# Designing a minibinder for a leucine among arginines

A leucine projects from one helix of the target, a helix-turn-helix transcriptional regulator from Steroidobacteraceae. It sits between a valine and an isoleucine, on a surface that also carries several arginines.

The target sequence is: MSTIRAESKRYFAALGAHICQLRKARGMTQAELSRAIGVSQQAVFAYELGERRVSVLILARVAKVFAMPVEQLIGMARPVHDRKRRVSHRAIRHAERLMALSKTQQRFVVRILDLLEDRSAAGK

The starting minibinder, with 67 residues and three helices, is: HGLSLEEFRELWKAEVEIYRAAGDKELLKEDLEYHKKDLKAAFPDDPEMKELVNEEIDAYEKLLEEM

The predicted pose of the binder on its target:
């Protein structure tokens, strides 16, 4: 199993836990959230456990349901013991593509790329 | 308020590039099956969003073939 797979699993487990927390804070069941974002209840269950990685289009719908910017939802997925955020070499190589995105989209993409590169920061 | 169609398109393009950078074909295969199911379920009757979803799925399938 690649190191990227392990890093992705940690990120989406943290994201799922935050979705669950936000859903419960709003008094919603998993069934209610699934209807609001248009997926099965099984999908919401799997997202909240991090067993199924939520796509960015679905995540944007979750953010809309929670009445928050998508970048705020993304930022809440930081691991509890997360180190200082840093820009990776891979994020730098994608910078030209990022210039066409809104600031919200740029923060989202950089956040995910940072997760994928976080293992190299740990090796320092 | 919400994201425009173009902003949604740029988000999923960035997501596809994350999978390209990861270079893990099995991870993409695993995720793509759920993405197809969930995205198609989420946007069944919105023709603009259906087109967007179909574009994303096609991009993932092309990436999978390249890997």
């Amino acid at each position: 199993m690649s190191t990227i797979r392990a890093e992705s699993k940690r990120y989406f487990a943290a994201l799922g836990a935050h979705i669950c927390q936000l859903r419960k804070a709003r008094g919603m069941t998993q069934a209610e959230l699934s209807r609001a974002i248009g997926v099965s209840q099984q999908a919401v269950f799997a997202y909240e456990l991090g067993e199924r990685r939520v796509s960015v289009l679905i995540l944007a719908r979750v953010a809309k349901v929670f009445a928050m910017p998508v970048e705020q939802l993304i930022g809440m997925a930081r691991p509890v013991h997360d180190r200082k955020r840093r820009v990776s070499h891979r994020a730098i190589r994608h910078a030209e593509r990022l210039m066409a995105l809104s600031k919200t989209q740029q923060r989202f993409v950089v956040r995910i790329l940072d997760l994928l590169e976080d293992r190299s920061a740990a090796g320092k | 308020h919400g994201l425009s169609l173009e902003e949604f398109r740029e988000l999923w393009k960035a997501e596809v590039e994350i999978y390209r950078a990861a270079g893990d074909k099995e991870l993409l295969k695993e995720d793509l099956e759920y993405h197809k199911k969930d995205l198609k379920a989420a946007f069944p009757d919105d023709p603009e969003m259906k087109e967007l979803v179909n574009e994303e799925i096609d991009a993932y399938e092309k990436l999978l073939e390249e890997m």

All structures and outcomes here are computed, so each verdict reflects a predicted interface and not a measured affinity. Each candidate adds mutations to the baseline, the best binder design so far, and is compared with it.

## The hydrophobic patch and the target's N-terminal arginine

What does L27A + F43D, at opposite ends of binder helix 2, do to the starting design? It is predicted to be strongly deleterious. Binder L27 originally rests against target R5 and R53, and binder F43 against target R61 and the projecting leucine, L57. The candidate cannot be placed reliably on the target. Lost nonpolar packing is a likely cause, though either mutation could be responsible.

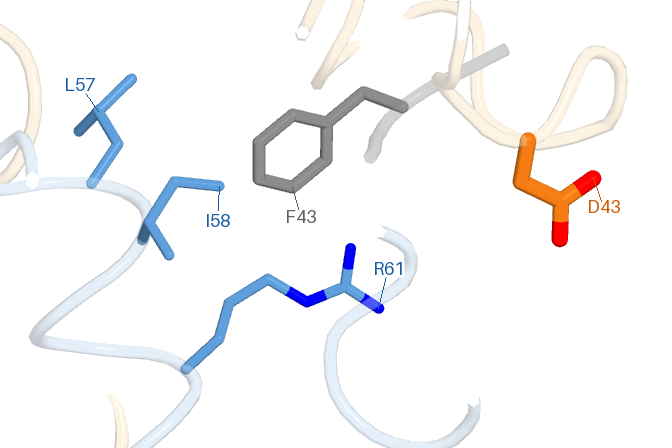
F43D is overlaid on the baseline pose, with the old side chain gray, the new one orange, and target L57, I58 and R61 blue. Throughout, dashed lines are the polar contacts of just the one model drawn; some don't hold up in repeat predictions, and the text doesn't count them.

How does L11I + L27Y, in helices 1 and 2, compare? This candidate is a poorer predicted binder. Binder I11 still touches target V56 and adds L115, while binder Y27 keeps target R5 but trades packing on R53 for a hydrogen bond to S8. Elsewhere, binder E15 gains a salt bridge to target R53 but loses its hold on V56, and binder W12 leaves target L57. These losses may outweigh the new contacts.

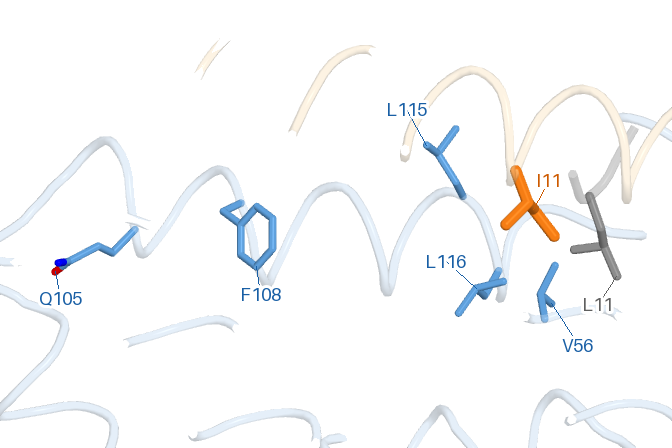
L11I is shown with target V56, F108 and L115.

What about D24T + E56D, in the binder's first loop and helix 3? The pair is predicted to be highly deleterious, and no dependable binding pose emerges. Threonine lacks the charge that lets binder D24 form a salt bridge with target R5. Since binder E56 only grazes target L57, the loop mutation is the likelier cause, although it is not tested alone.

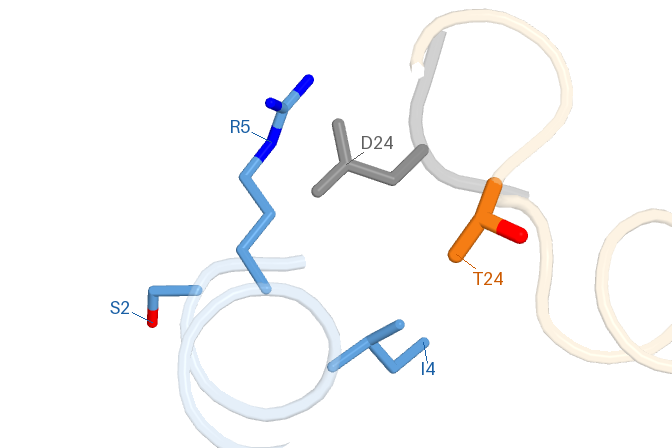
D24T appears beside target S2, I4 and R5.

## The target's C-terminal region and the edges of the patch

Where does A21E + E56M, in helices 1 and 3, leave the design? It yields a better predicted binder and becomes the baseline. Binder A21 has no consistent partner, whereas E21 forms a salt bridge with target R107. Binder M56 packs against target L57, offering it a flexible, nonpolar neighbor in place of a carboxylate. Binder E15 also gains a hydrogen bond to target S55. Both mutations make chemical sense, and their contributions cannot be separated.

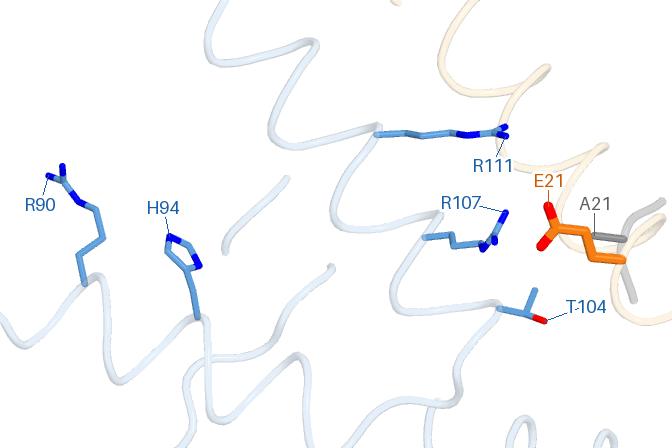
A21E is shown with target T104, R107 and R111.

What follows from the charge changes of E7K + D31N, in helices 1 and 2? They are predicted to be deleterious. Binder position 7 moves its packing from target R119 to L115. Binder N31 still lies against target R53 and hydrogen-bonds to its backbone, but a neutral amide cannot keep the aspartate's salt bridge. That loss may explain the result, along with the lost packing of binder E15 on target V56.

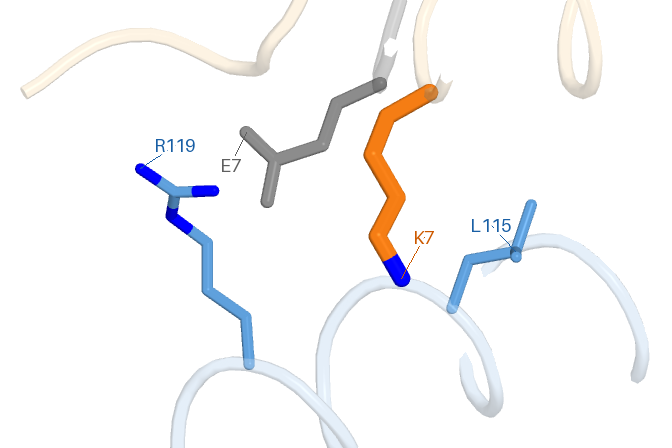
E7K is drawn with target L115 and R119.

## The target's exposed backbone

How does the binder respond to D24E + A42L, in the first loop and late in helix 2? It becomes a far poorer predicted binder, without a convincing docked position. In the baseline, the backbone of binder A42 hydrogen-bonds to target R61 and to the backbone of target G38, a close approach that leucine may obstruct. Glutamate at binder position 24 keeps the charge, but its extra length could disturb the salt bridge to target R5.

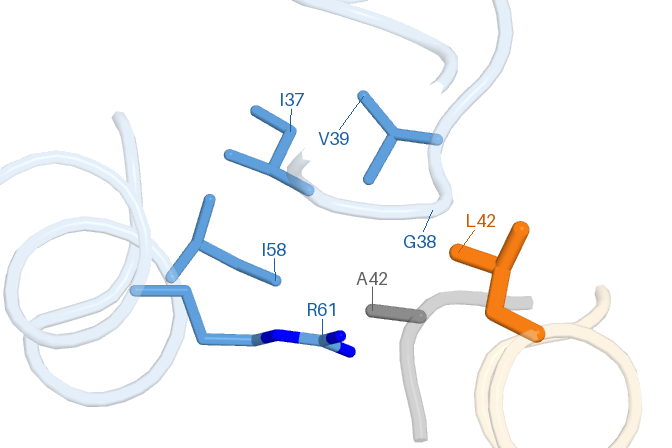
A42L is overlaid on the baseline pose near target G38, V39 and R61.

What is the effect of E15N + Y34F, midway along helices 1 and 2? The combination is predicted to be severely deleterious, leaving the binder's placement uncertain. Binder E15 packs against target S55 and V56, with hydrogen bonds to the serine and to the valine's backbone. The shorter, neutral asparagine may be unable to reproduce these. Binder Y34 leans on target R52, and phenylalanine preserves its ring, so suspicion falls mainly on E15N.

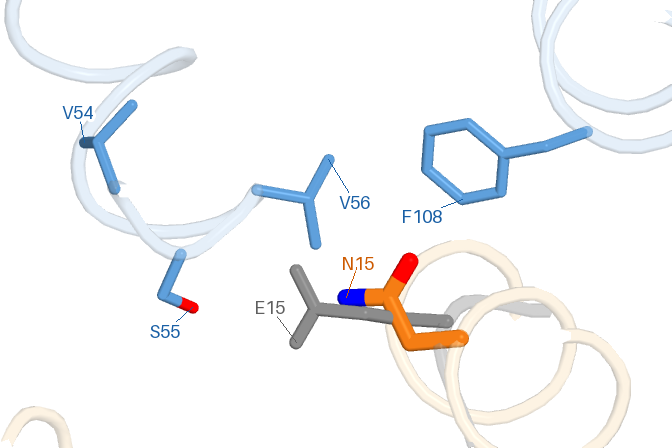
E15N is superimposed on the baseline pose beside target V54, S55 and V56.

And what of E15R + F43V, in the same two helices? This is a much poorer predicted binder, with no trustworthy pose. Arginine is a hydrogen-bond donor, so it seems ill suited to replace binder E15 as an acceptor for the target backbone. Binder F43 only brushes target R61 in this baseline, but replacing its ring with a branched residue less suited to helices may also matter.

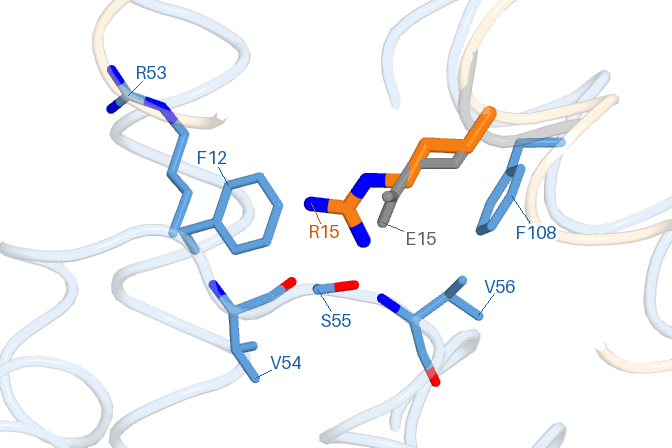
E15R is laid onto the baseline pose with target R53, S55 and V56.

## Along the binder's first two helices

What happens when F8Q + I18V shrinks two side chains of helix 1? The change is predicted to be beneficial, and both mutations join the baseline. Binder F8 touches target L57 and A60, while Q8 keeps only L57. Binder V18 packs against target F108 as the isoleucine does. The contacts do not explain the gain.

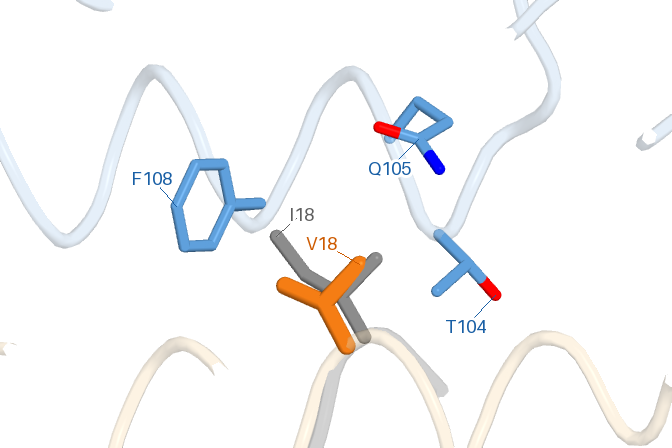
I18V is shown with target T104, Q105 and F108.

How does E30D + P44A, in helix 2 and the following loop, fare? It is a better predicted binder and is carried forward. Binder D30 keeps the salt bridge to target R5, and binder position 44 has no lasting target contact before or after. Elsewhere, binder Y34 gains packing on target R53 and a hydrogen bond to its backbone, and binder F43 settles against target L57. Binder D31 stops packing on target R53, and binder H1 loses a hydrogen bond to target A67. A subtle adjustment of fit may be responsible, arising from either mutation.

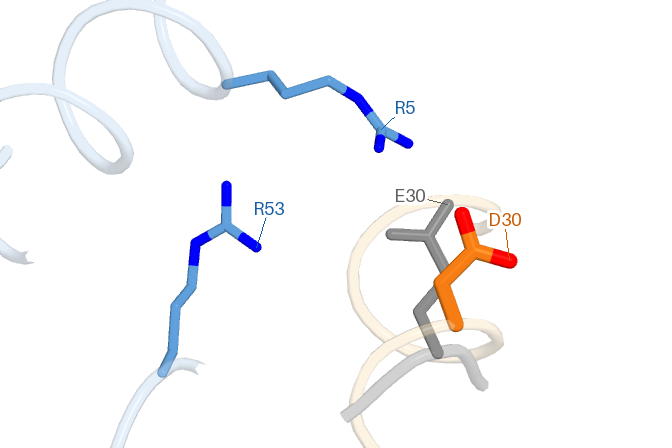
E30D appears with target R5 and R53.

## The surface beneath binder helix 2

What does L39D + A42L do near the end of helix 2? It is predicted to be strongly deleterious, and the complex has no well-defined arrangement. Binder L39 covers target L57 and I58, where aspartate would put a charge against nonpolar side chains. A42L may again crowd the backbone contact with target G38, but it has a partner mutation both times, so its own cost is unknown.

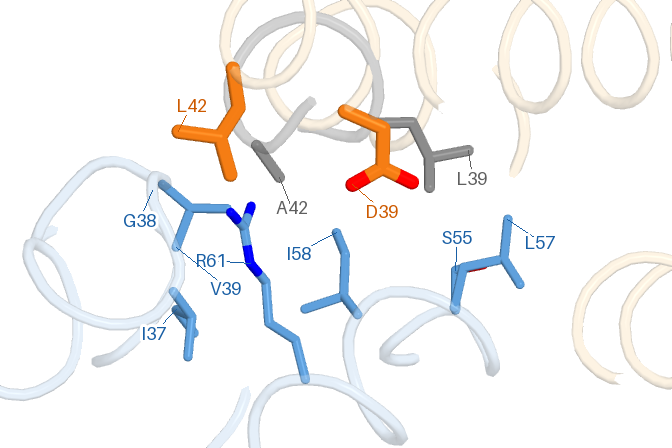
L39D + A42L is overlaid on the baseline pose with target G38, L57, I58 and R61.

What comes of E26P + D38L, both in helix 2? The result is a far poorer predicted binder that cannot be docked with confidence. Binder D38 hydrogen-bonds to target Y47 and forms a salt bridge with target R52, and a leucine side chain can do neither. Binder E26 hardly meets target R5, but proline could alter the start of the helix.

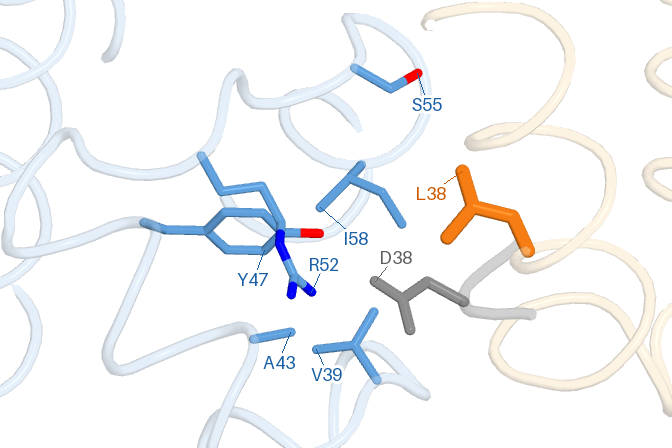
D38L is drawn with target A43, Y47 and R52.

How does the design take Y34E + F43D, which swaps two aromatic residues of helix 2 for acids? The swap is predicted to be highly deleterious. Binder D43 forms a salt bridge with target R61 but gives up the packing on L57. Binder E34 keeps target R52 and loses R53. The pose shifts, and binder E15 loses its hydrogen bond to target S55. Complementary charge apparently cannot replace what the rings provide.

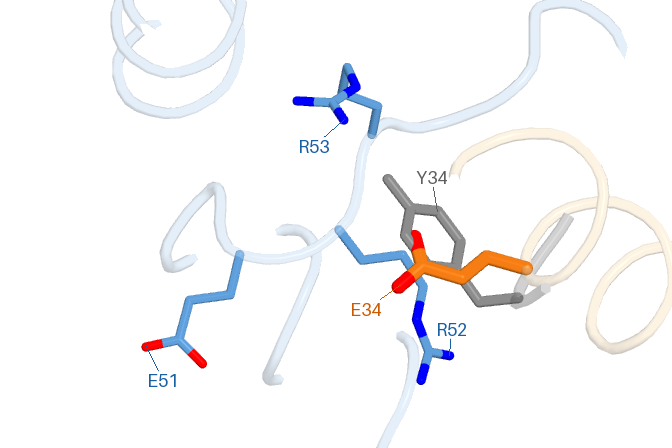
Y34E is shown beside target E51, R52 and R53.

## The polar partners across the site

Where does E15V + D38S, in helices 1 and 2, stand against the baseline? It is a much poorer predicted binder, with an unresolved position on the target. Valine cannot make the side-chain hydrogen bonds of binder E15 to target S55 and V56. Serine lacks the charge of binder D38 for target R52 and may fall short of target Y47. Either loss could be decisive.

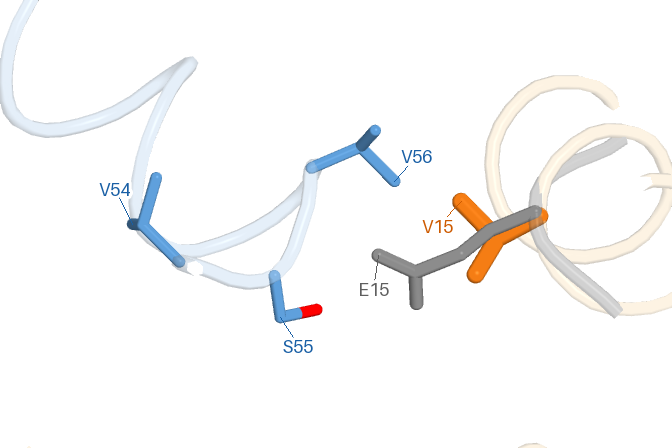
E15V is superimposed on the baseline pose near target V54, S55 and V56.

What if E21K + D30M replaces a different pair of acids in those helices? This is predicted to be neutral, and the baseline stays. Binder E21 no longer has a steady partner in this baseline, while K21 touches target T104. Binder M30 gives up the salt bridge to target R5, and binder L27 and Y34 lose their contacts with target R53. These interactions seem dispensable here, perhaps because binder D24 also serves target R5, though the lysine could be offsetting a loss.

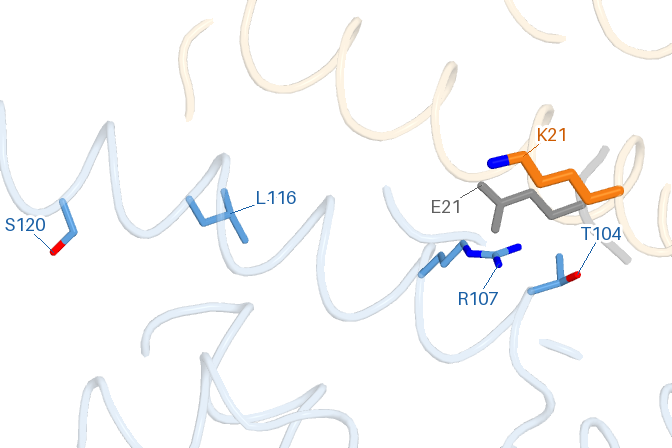
E21K appears with target T104, R107 and L116.

How does L27R + D38E, within helix 2, turn out? It is predicted to be strongly deleterious. Binder E38 keeps the bonds to target Y47 and R52 and adds packing on target A43 and Y47. Binder R27, however, loses the leucine's contacts with target R5 and R53, plausibly through repulsion between like charges. Binder E15 also loses its hydrogen bond to target S55, and binder Y34 leaves target R53. The contacts point toward L27R without clearing D38E.

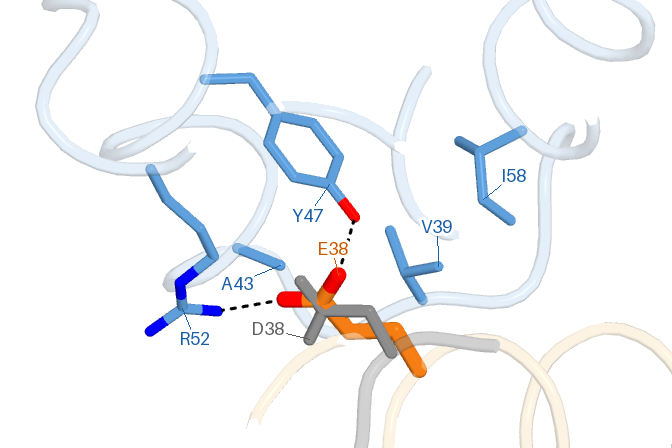
D38E is shown with target A43, Y47 and R52.

## The whole interface

The best design carries F8Q + I18V + A21E + E30D + P44A + E56M. It is a far better predicted binder than the starting design, and its interface is modelled with confidence.

Its sequence is: HGLSLEEQRELWKAEVEVYREAGDKELLKDDLEYHKKDLKAAFADDPEMKELVNEMIDAYEKLLEEM

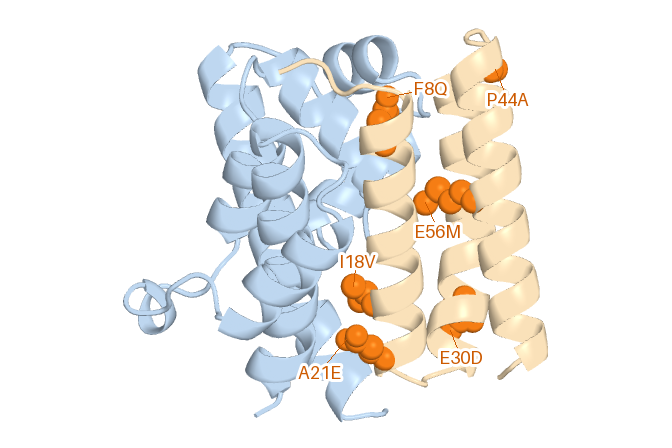
The final complex shows the target in pale blue and the binder in pale orange, with side chains that differ from the start as orange spheres.

The predictions favor a largely nonpolar cover for target V56, L57 and I58, supplied by binder L11, W12, L39, F43 and M56, with glutamine acceptable at position 8. Around it they favor well-placed acids: binder E15 for target S55 and the V56 backbone, binder D38 for target Y47 and R52, binder D31 for target R53, and binder D24 for target R5. The target's arginines also serve as packing surfaces, suiting leucine at binder position 27 and aromatic rings at 34 and 43. A small residue at binder position 42 appears to let the backbones meet, while positions 21 and 30 look more tolerant.

Because the mutations come in pairs, these preferences for single positions remain inferences. The predictions argue against replacing binder E15, removing the charge at 24, 31 or 38, adding bulk at 42, putting acids at 39 or 43, or placing a positive charge at 27 among the target's arginines.